User: The target is the bacterial ribonuclease VapC.

Target sequence: MNGDFIWDTNIVIALFKNDEKVISKLKKANQICLPSIVLGELYYGANNSIKKVENTLKINTLANVVNVLHCDKETASFYGAIKYNLKKAGTPIPENDIWIAAVAMQKGLTLVSRDRHFESIPGLSLESW

Starting minibinder: VPAFLRHLSSQSHLSRSIRLRAFVFVQRYIDDARAANGDDDEGDEEIAEIWRALHRVLSRSRR

Reply: Every structure and binding effect discussed here is computed rather than measured.

User: What do Arg16Met and Ala48Val do for the binder?

Reply: Predicted binding is stronger, and this candidate becomes the parent sequence. In binder helix 2, Arg16 lies against target Asn67, whereas Met16 reaches target Gln31, Ile32 and Val65. In helix 3, Ala48 only grazes target Leu57, while the larger valine meets target Val53, Glu54 and Leu57. Either gain in nonpolar packing could be responsible.

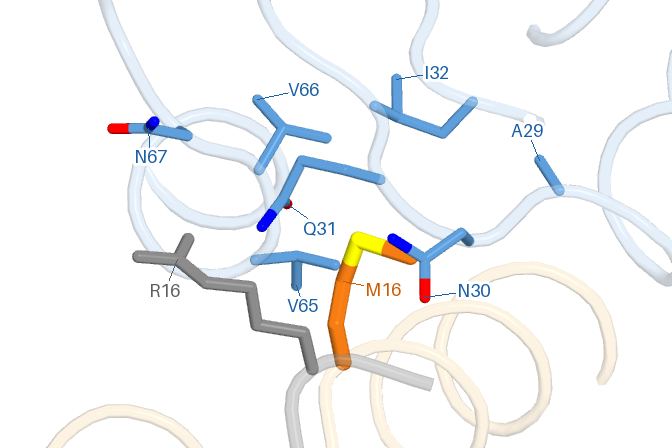
Arg16Met, with the old side chain gray, the new one orange, and target residues including Gln31, Ile32, Val65 and Asn67 blue. Throughout, dashed lines are the polar contacts of just the one model drawn; a bond that most other predictions lack is treated as absent in the text.

User: What about Met16Trp with Gln27Asp?

Reply: Computed binding goes down sharply. Trp16 hydrogen-bonds to the backbone of target Asn30. Farther along helix 2, Gln27 contacts target Leu15, Phe16, Asn18 and Lys58, but Asp27 makes only a salt bridge to Lys58. A short, charged side chain probably suits this partly hydrophobic patch poorly, though the bulky tryptophan may also contribute.

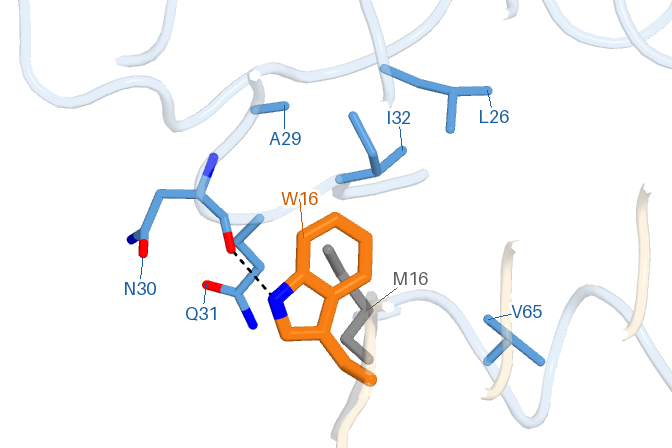
Met16Trp beside target Ala29, Asn30, Gln31 and Ile32.

User: And Arg34Asp with Leu58Tyr?

Reply: The pair is predicted to be strongly deleterious. In the parent sequence, Arg34 in helix 2 forms a salt bridge with target Glu54, and Leu58 in helix 3 skims target Thr61 and Val65. Aspartate might repel that glutamate, but the candidate cannot be placed reliably, so its contacts are unknown.

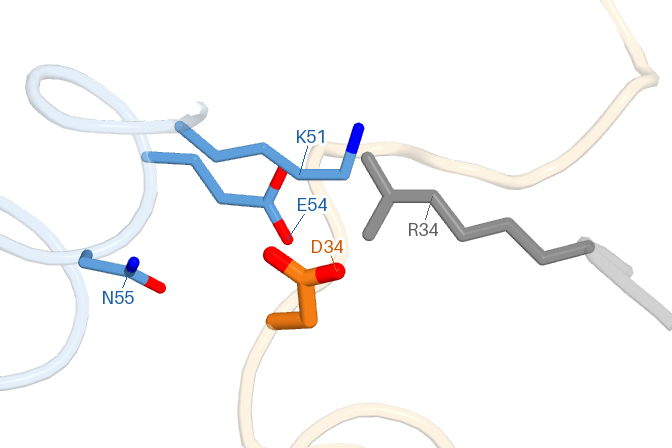
Arg34Asp, overlaid on the parent sequence's pose, near target Lys51 and Glu54.

User: How do Arg19Val and Leu54His fare?

Reply: Predicted binding is far weaker. Binder Arg19 rests against target Val65 and hydrogen-bonds to its backbone, while binder Leu54 covers target Thr61. A valine side chain cannot make that bond, and histidine is more polar than leucine, but with no dependable bound structure these remain possible explanations.

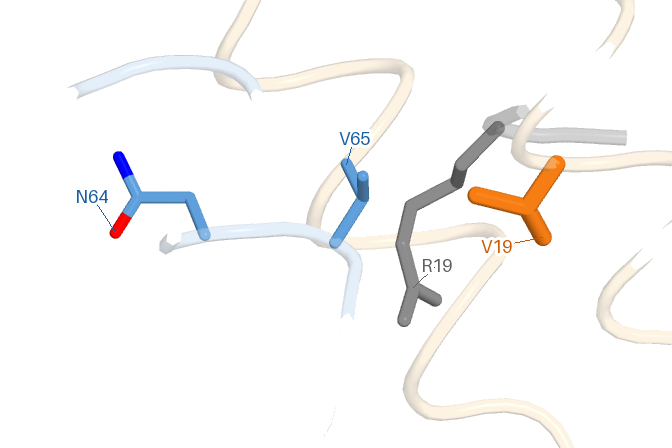
Arg19Val next to target Asn64 and Val65.

User: What happens with Gln27Leu and Arg62Pro?

Reply: Computed binding goes up, and both substitutions are carried forward. Leu27 trades glutamine's hydrogen bonds for packing against target Leu15, Phe16 and Lys58, and binder Phe23 gains contact with target Leu15 and Val65. In the binder's tail, Pro62 loses arginine's contacts with target Asn64. A better hydrophobic fit at position 27 is the likelier cause, although neither substitution is tested alone.

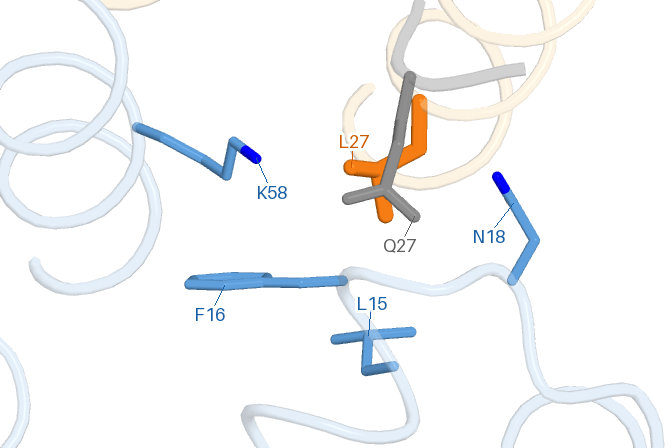
Gln27Leu among target Leu15, Phe16, Asn18 and Lys58.

User: What about Val24Ile, His55Tyr and Arg63Gln?

Reply: Together they are predicted to be neutral, so the parent sequence stays. Ile24 adds target Leu26 to valine's contact with Ile23. Tyr55 keeps target Asn60 but loses Thr61 and the hydrogen bond to Asn64. Gln63 bonds to the target backbone at Asn64 instead of Ala63 and Val66. Gains and losses may cancel.

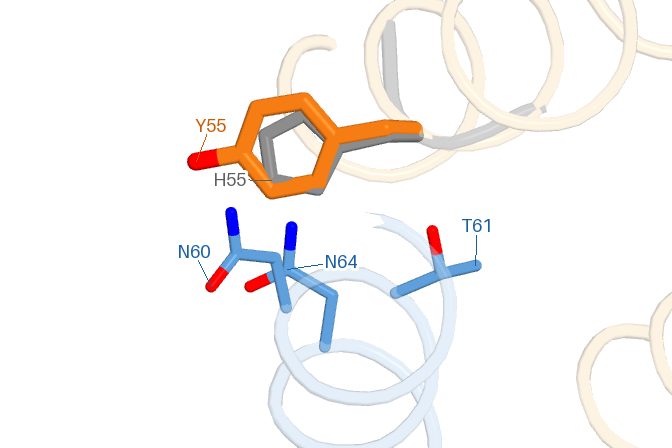
His55Tyr beside target Asn60, Thr61 and Asn64.

User: And Leu27Thr with Arg34Tyr?

Reply: This candidate's predicted binding is much weaker. The smaller, polar Thr27 leaves target Leu15, Phe16 and Lys58 and merely brushes Asn18. Tyr34 replaces the salt bridge to target Glu54 with a hydrogen bond, and binder Asp44 loses its bridge to target Lys51. Lost packing and lost charge pairing could both matter.

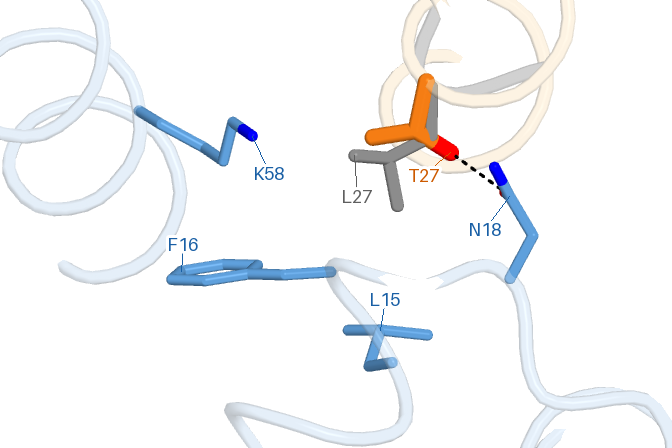
Leu27Thr with target Leu15, Phe16, Asn18 and Lys58.

User: What do Leu20Tyr, Asp39Glu and Leu54Ile do?

Reply: Computed binding goes down steeply. Tyr20 keeps leucine's contacts with target Leu26 and Val65 and bonds to the Ile32 backbone, but binder Met16 loses packing nearby, perhaps through crowding. Glu39 drops the binder loop's salt bridge to target Lys51, and Ile54 scarcely reaches target Thr61. An added hydrogen bond need not offset losses elsewhere.

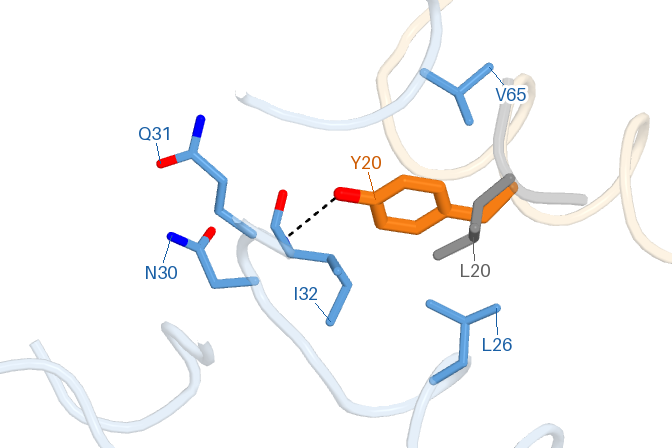
Leu20Tyr near target Leu26, Ile32 and Val65.

User: How about Leu27Ala with Trp51Tyr?

Reply: These are predicted to be highly deleterious together. Alanine is too short to retain leucine's contacts, and binder Phe23 loses target Leu15, Leu62 and Val65. In helix 3, Trp51 lies on target Lys58 and Thr61, whereas Tyr51 meets Glu54, Leu57 and Lys58. The hydrophobic centre of the interface appears to loosen.

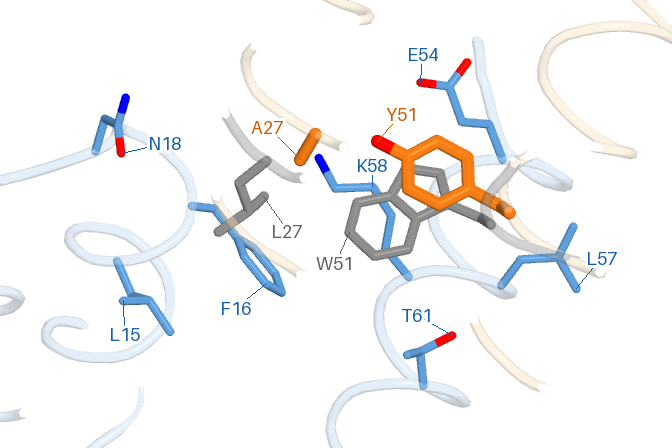
Trp51Tyr and Leu27Ala with target Leu15, Phe16, Leu57, Lys58 and Thr61.

User: And Arg34Gln with Ile47Leu?

Reply: Predicted binding is far weaker. Leu47 sits against target Glu54 as isoleucine does, but uncharged Gln34 loses the salt bridge to that residue. The bridge from binder Asp39 to target Lys51 also disappears, suggesting that charge pairing is the main loss.

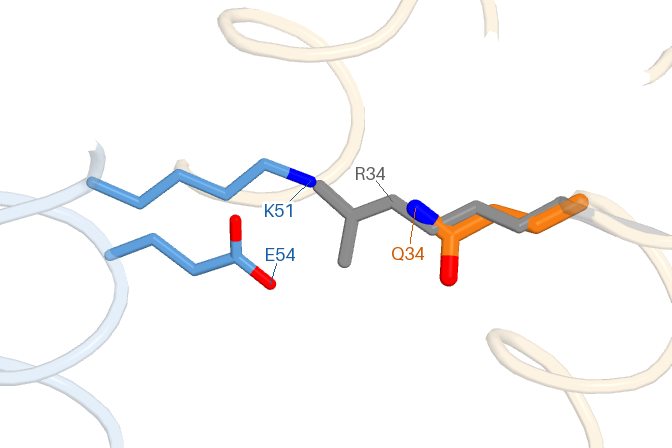
Arg34Gln beside target Lys51 and Glu54.

User: What comes of Ile47Arg, Val48Trp and Arg63Trp?

Reply: Computed binding goes down. Arg47 adds a salt bridge to target Glu54 but brings positive charge near target Lys51. Trp48 touches the same residues as valine despite its bulk, and Trp63 loses the tail's bonds to the target backbone. Repulsion or those lost bonds may outweigh the new bridge.

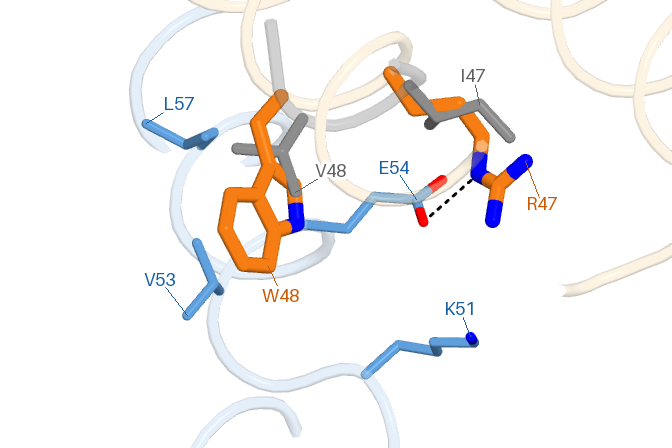
Val48Trp and Ile47Arg near target Lys51, Val53, Glu54 and Leu57.

User: What about Phe23Met, Asp39Asn and Arg52Lys?

Reply: The combination is predicted to be deleterious. Met23 keeps target Phe16, Thr61 and Leu62 and adds Lys58, but lacks the ring's reach to Leu15 and Val65. Asn39 loses the salt bridge to target Lys51, while Lys52 preserves contact with target Leu57. The first two substitutions seem the likelier causes.

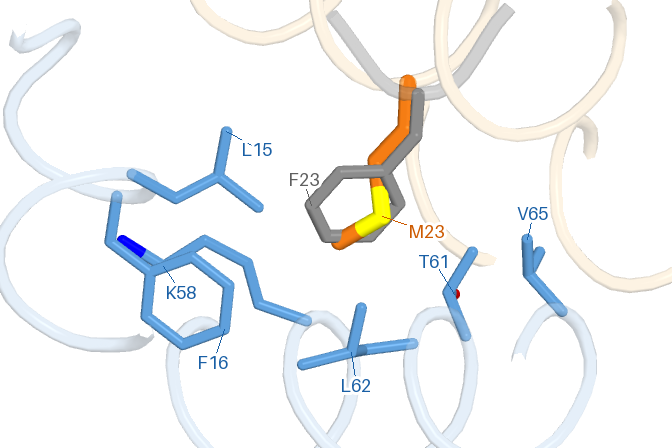
Phe23Met among target Leu15, Phe16, Thr61, Leu62 and Val65.

User: And Leu20Met, Val24Ile and Ser59Ala?

Reply: This set is predicted to be beneficial and enters the parent sequence. Met20 retains target Leu26 and Val65, Ile24 contacts target Leu15 where valine meets Ile23, and Ala59 gives up a hydrogen bond to target Asn64. A closer nonpolar fit along helix 2 is plausible, but the contacts single out no cause.

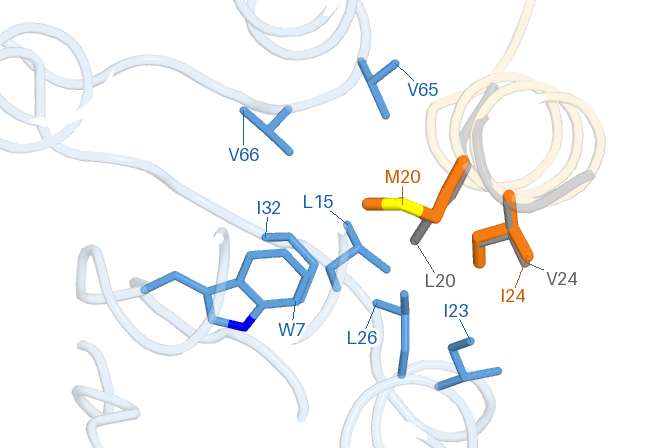
Leu20Met and Val24Ile with target Leu15, Ile23, Leu26 and Val65.

User: How do Ser17Arg and Arg63Gln compare?

Reply: Computed binding is essentially unchanged, and neither is kept. Unlike serine, which has no lasting contact, Arg17 bonds to the target backbone at Lys27 and Ala29. Gln63 again exchanges backbone bonds at target Ala63 and Val66 for Asn64. These peripheral changes seem to bring little net gain.

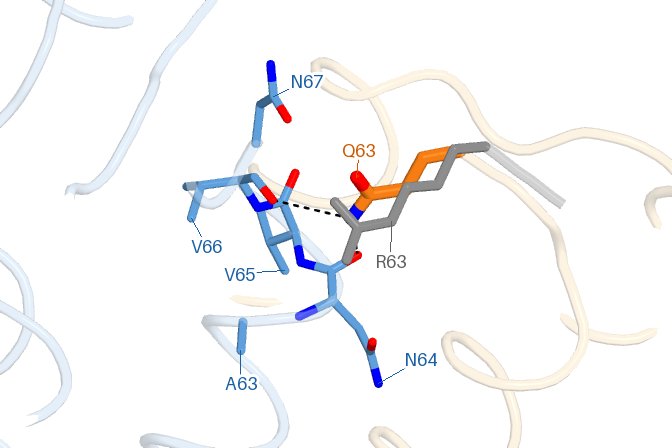
Arg63Gln beside target Ala63, Asn64 and Val66.

User: What about Met20Ser, Asp44Glu and Leu54Ile?

Reply: Predicted binding becomes much weaker. Small, polar Ser20 hardly reaches target Leu26 and Val65, probably leaving them poorly covered. Glu44 loses aspartate's salt bridge to target Lys51 despite keeping its charge, and Ile54 again draws away from target Thr61. Even conservative substitutions can disturb contacts.

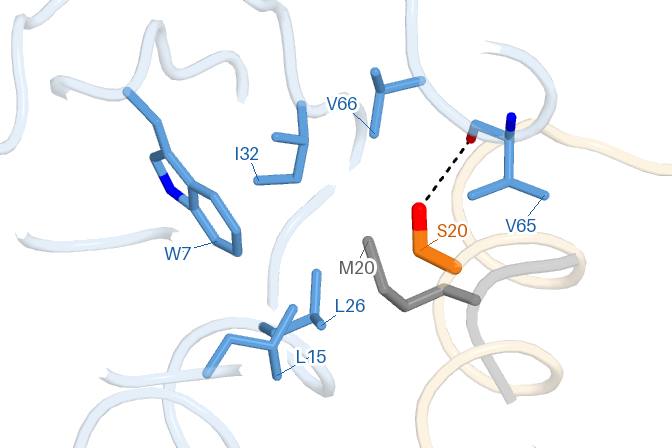
Met20Ser near target Leu26, Ile32 and Val65.

User: And Asp39Leu, His55Phe and Leu58Ser?

Reply: Computed binding goes down a long way. Leu39 cannot form a salt bridge with target Lys51, and binder Asp44 loses its bridge too. Phe55 keeps histidine's packing without the hydrogen bond to target Asn64, while position 58 stays marginal. Leaving the lysine unpaired may be the largest cost.

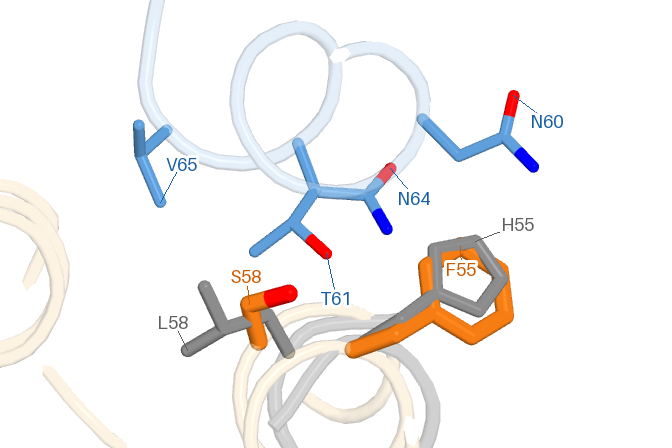
His55Phe and Leu58Ser with target Asn60, Thr61, Asn64 and Val65.

User: What do Val48Leu, Arg52Met and His55Arg do?

Reply: They make predicted binding weaker. Leu48 adds target Leu57 to valine's current contacts, and Met52 touches that leucine as arginine does. Arg55 keeps target Asn60 and Thr61 but loses the bond to Asn64. These modest changes do not clearly explain the decline.

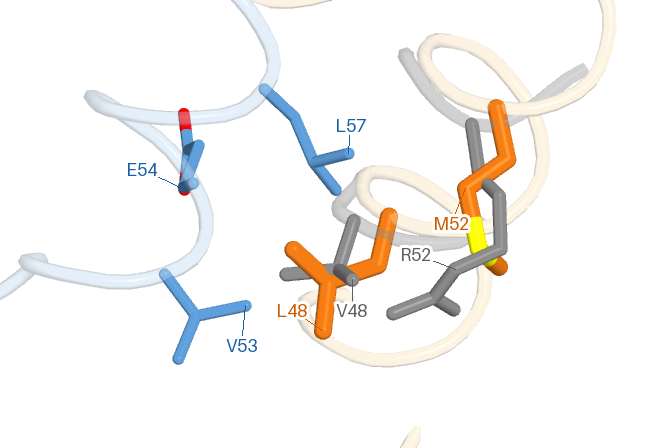
Val48Leu and Arg52Met beside target Val53, Glu54 and Leu57.

User: How about Ala33Leu with His55Tyr?

Reply: The pair is predicted to be neutral and is not adopted. Binder position 33 has no sustained target contact either way. Tyr55 lies against target Asn60 and Thr61 without histidine's bond to Asn64, which suggests that bond is dispensable.

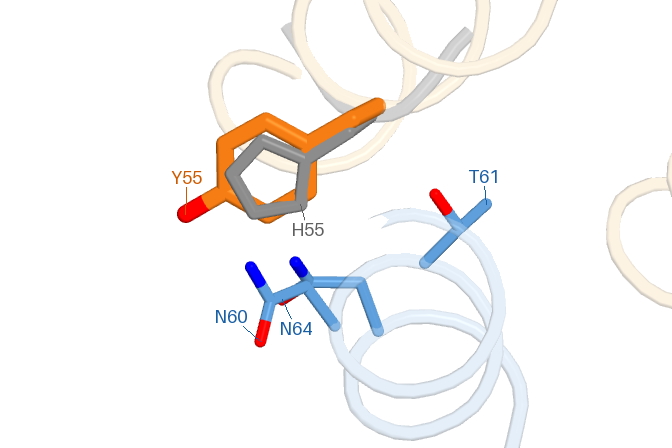
His55Tyr near target Asn60, Thr61 and Asn64.

User: And Met16Pro with Arg34Met?

Reply: Computed binding goes down. Pro16 loses contact with target Gln31 and may disturb helix 2. Met34 gives up the salt bridge to target Glu54, and binder Asp39 and Asp44 both lose target Lys51, so the arginine may support the wider charge network.

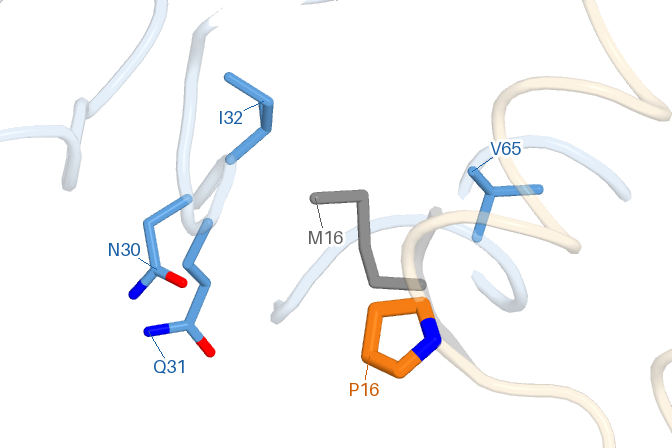
Met16Pro beside target Asn30, Gln31, Ile32 and Val65.

User: Which candidate is best overall?

Reply: The one combining Arg16Met, Leu20Met, Val24Ile, Gln27Leu, Ala48Val, Ser59Ala and Arg62Pro, whose predicted binding is far stronger than the starting binder's.

Its sequence is: VPAFLRHLSSQSHLSMSIRMRAFIFVLRYIDDARAANGDDDEGDEEIVEIWRALHRVLARSPR

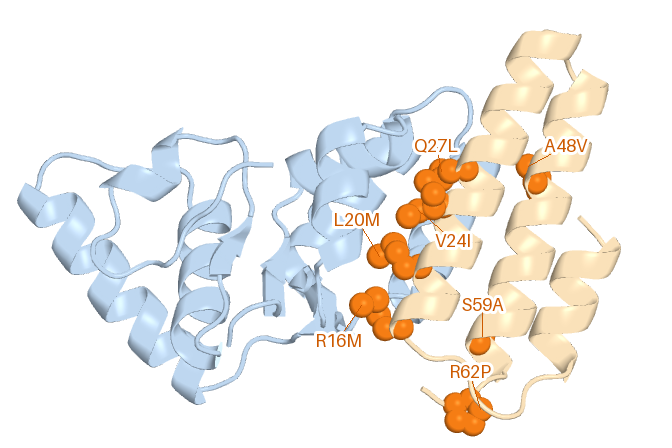
The whole final complex, with the target pale blue, the binder pale orange, and side chains that differ from the start as orange spheres.

User: What does this target want from a binder?

Reply: The predictions favor a hydrophobic face on helix 2, with Met20, Phe23, Ile24 and Leu27 covering target Leu15, Phe16, Leu26, Leu62 and Val65, and Met16 alongside. On helix 3, they favor compact Val48, aromatic Trp51 and Leu54 against the target helix spanning Val53 to Thr61. They also favor matched charges: binder Arg34 opposite target Glu54, and binder Asp39 and Asp44 around target Lys51. Binder position 55 tolerates tyrosine, and 63 tolerates glutamine.

In the binder, the predictions argue against small or polar residues at 20 and 27, isoleucine at 54, and replacing any of those three charged residues, even aspartate with glutamate. Because every candidate combines substitutions, each single-position preference remains an inference.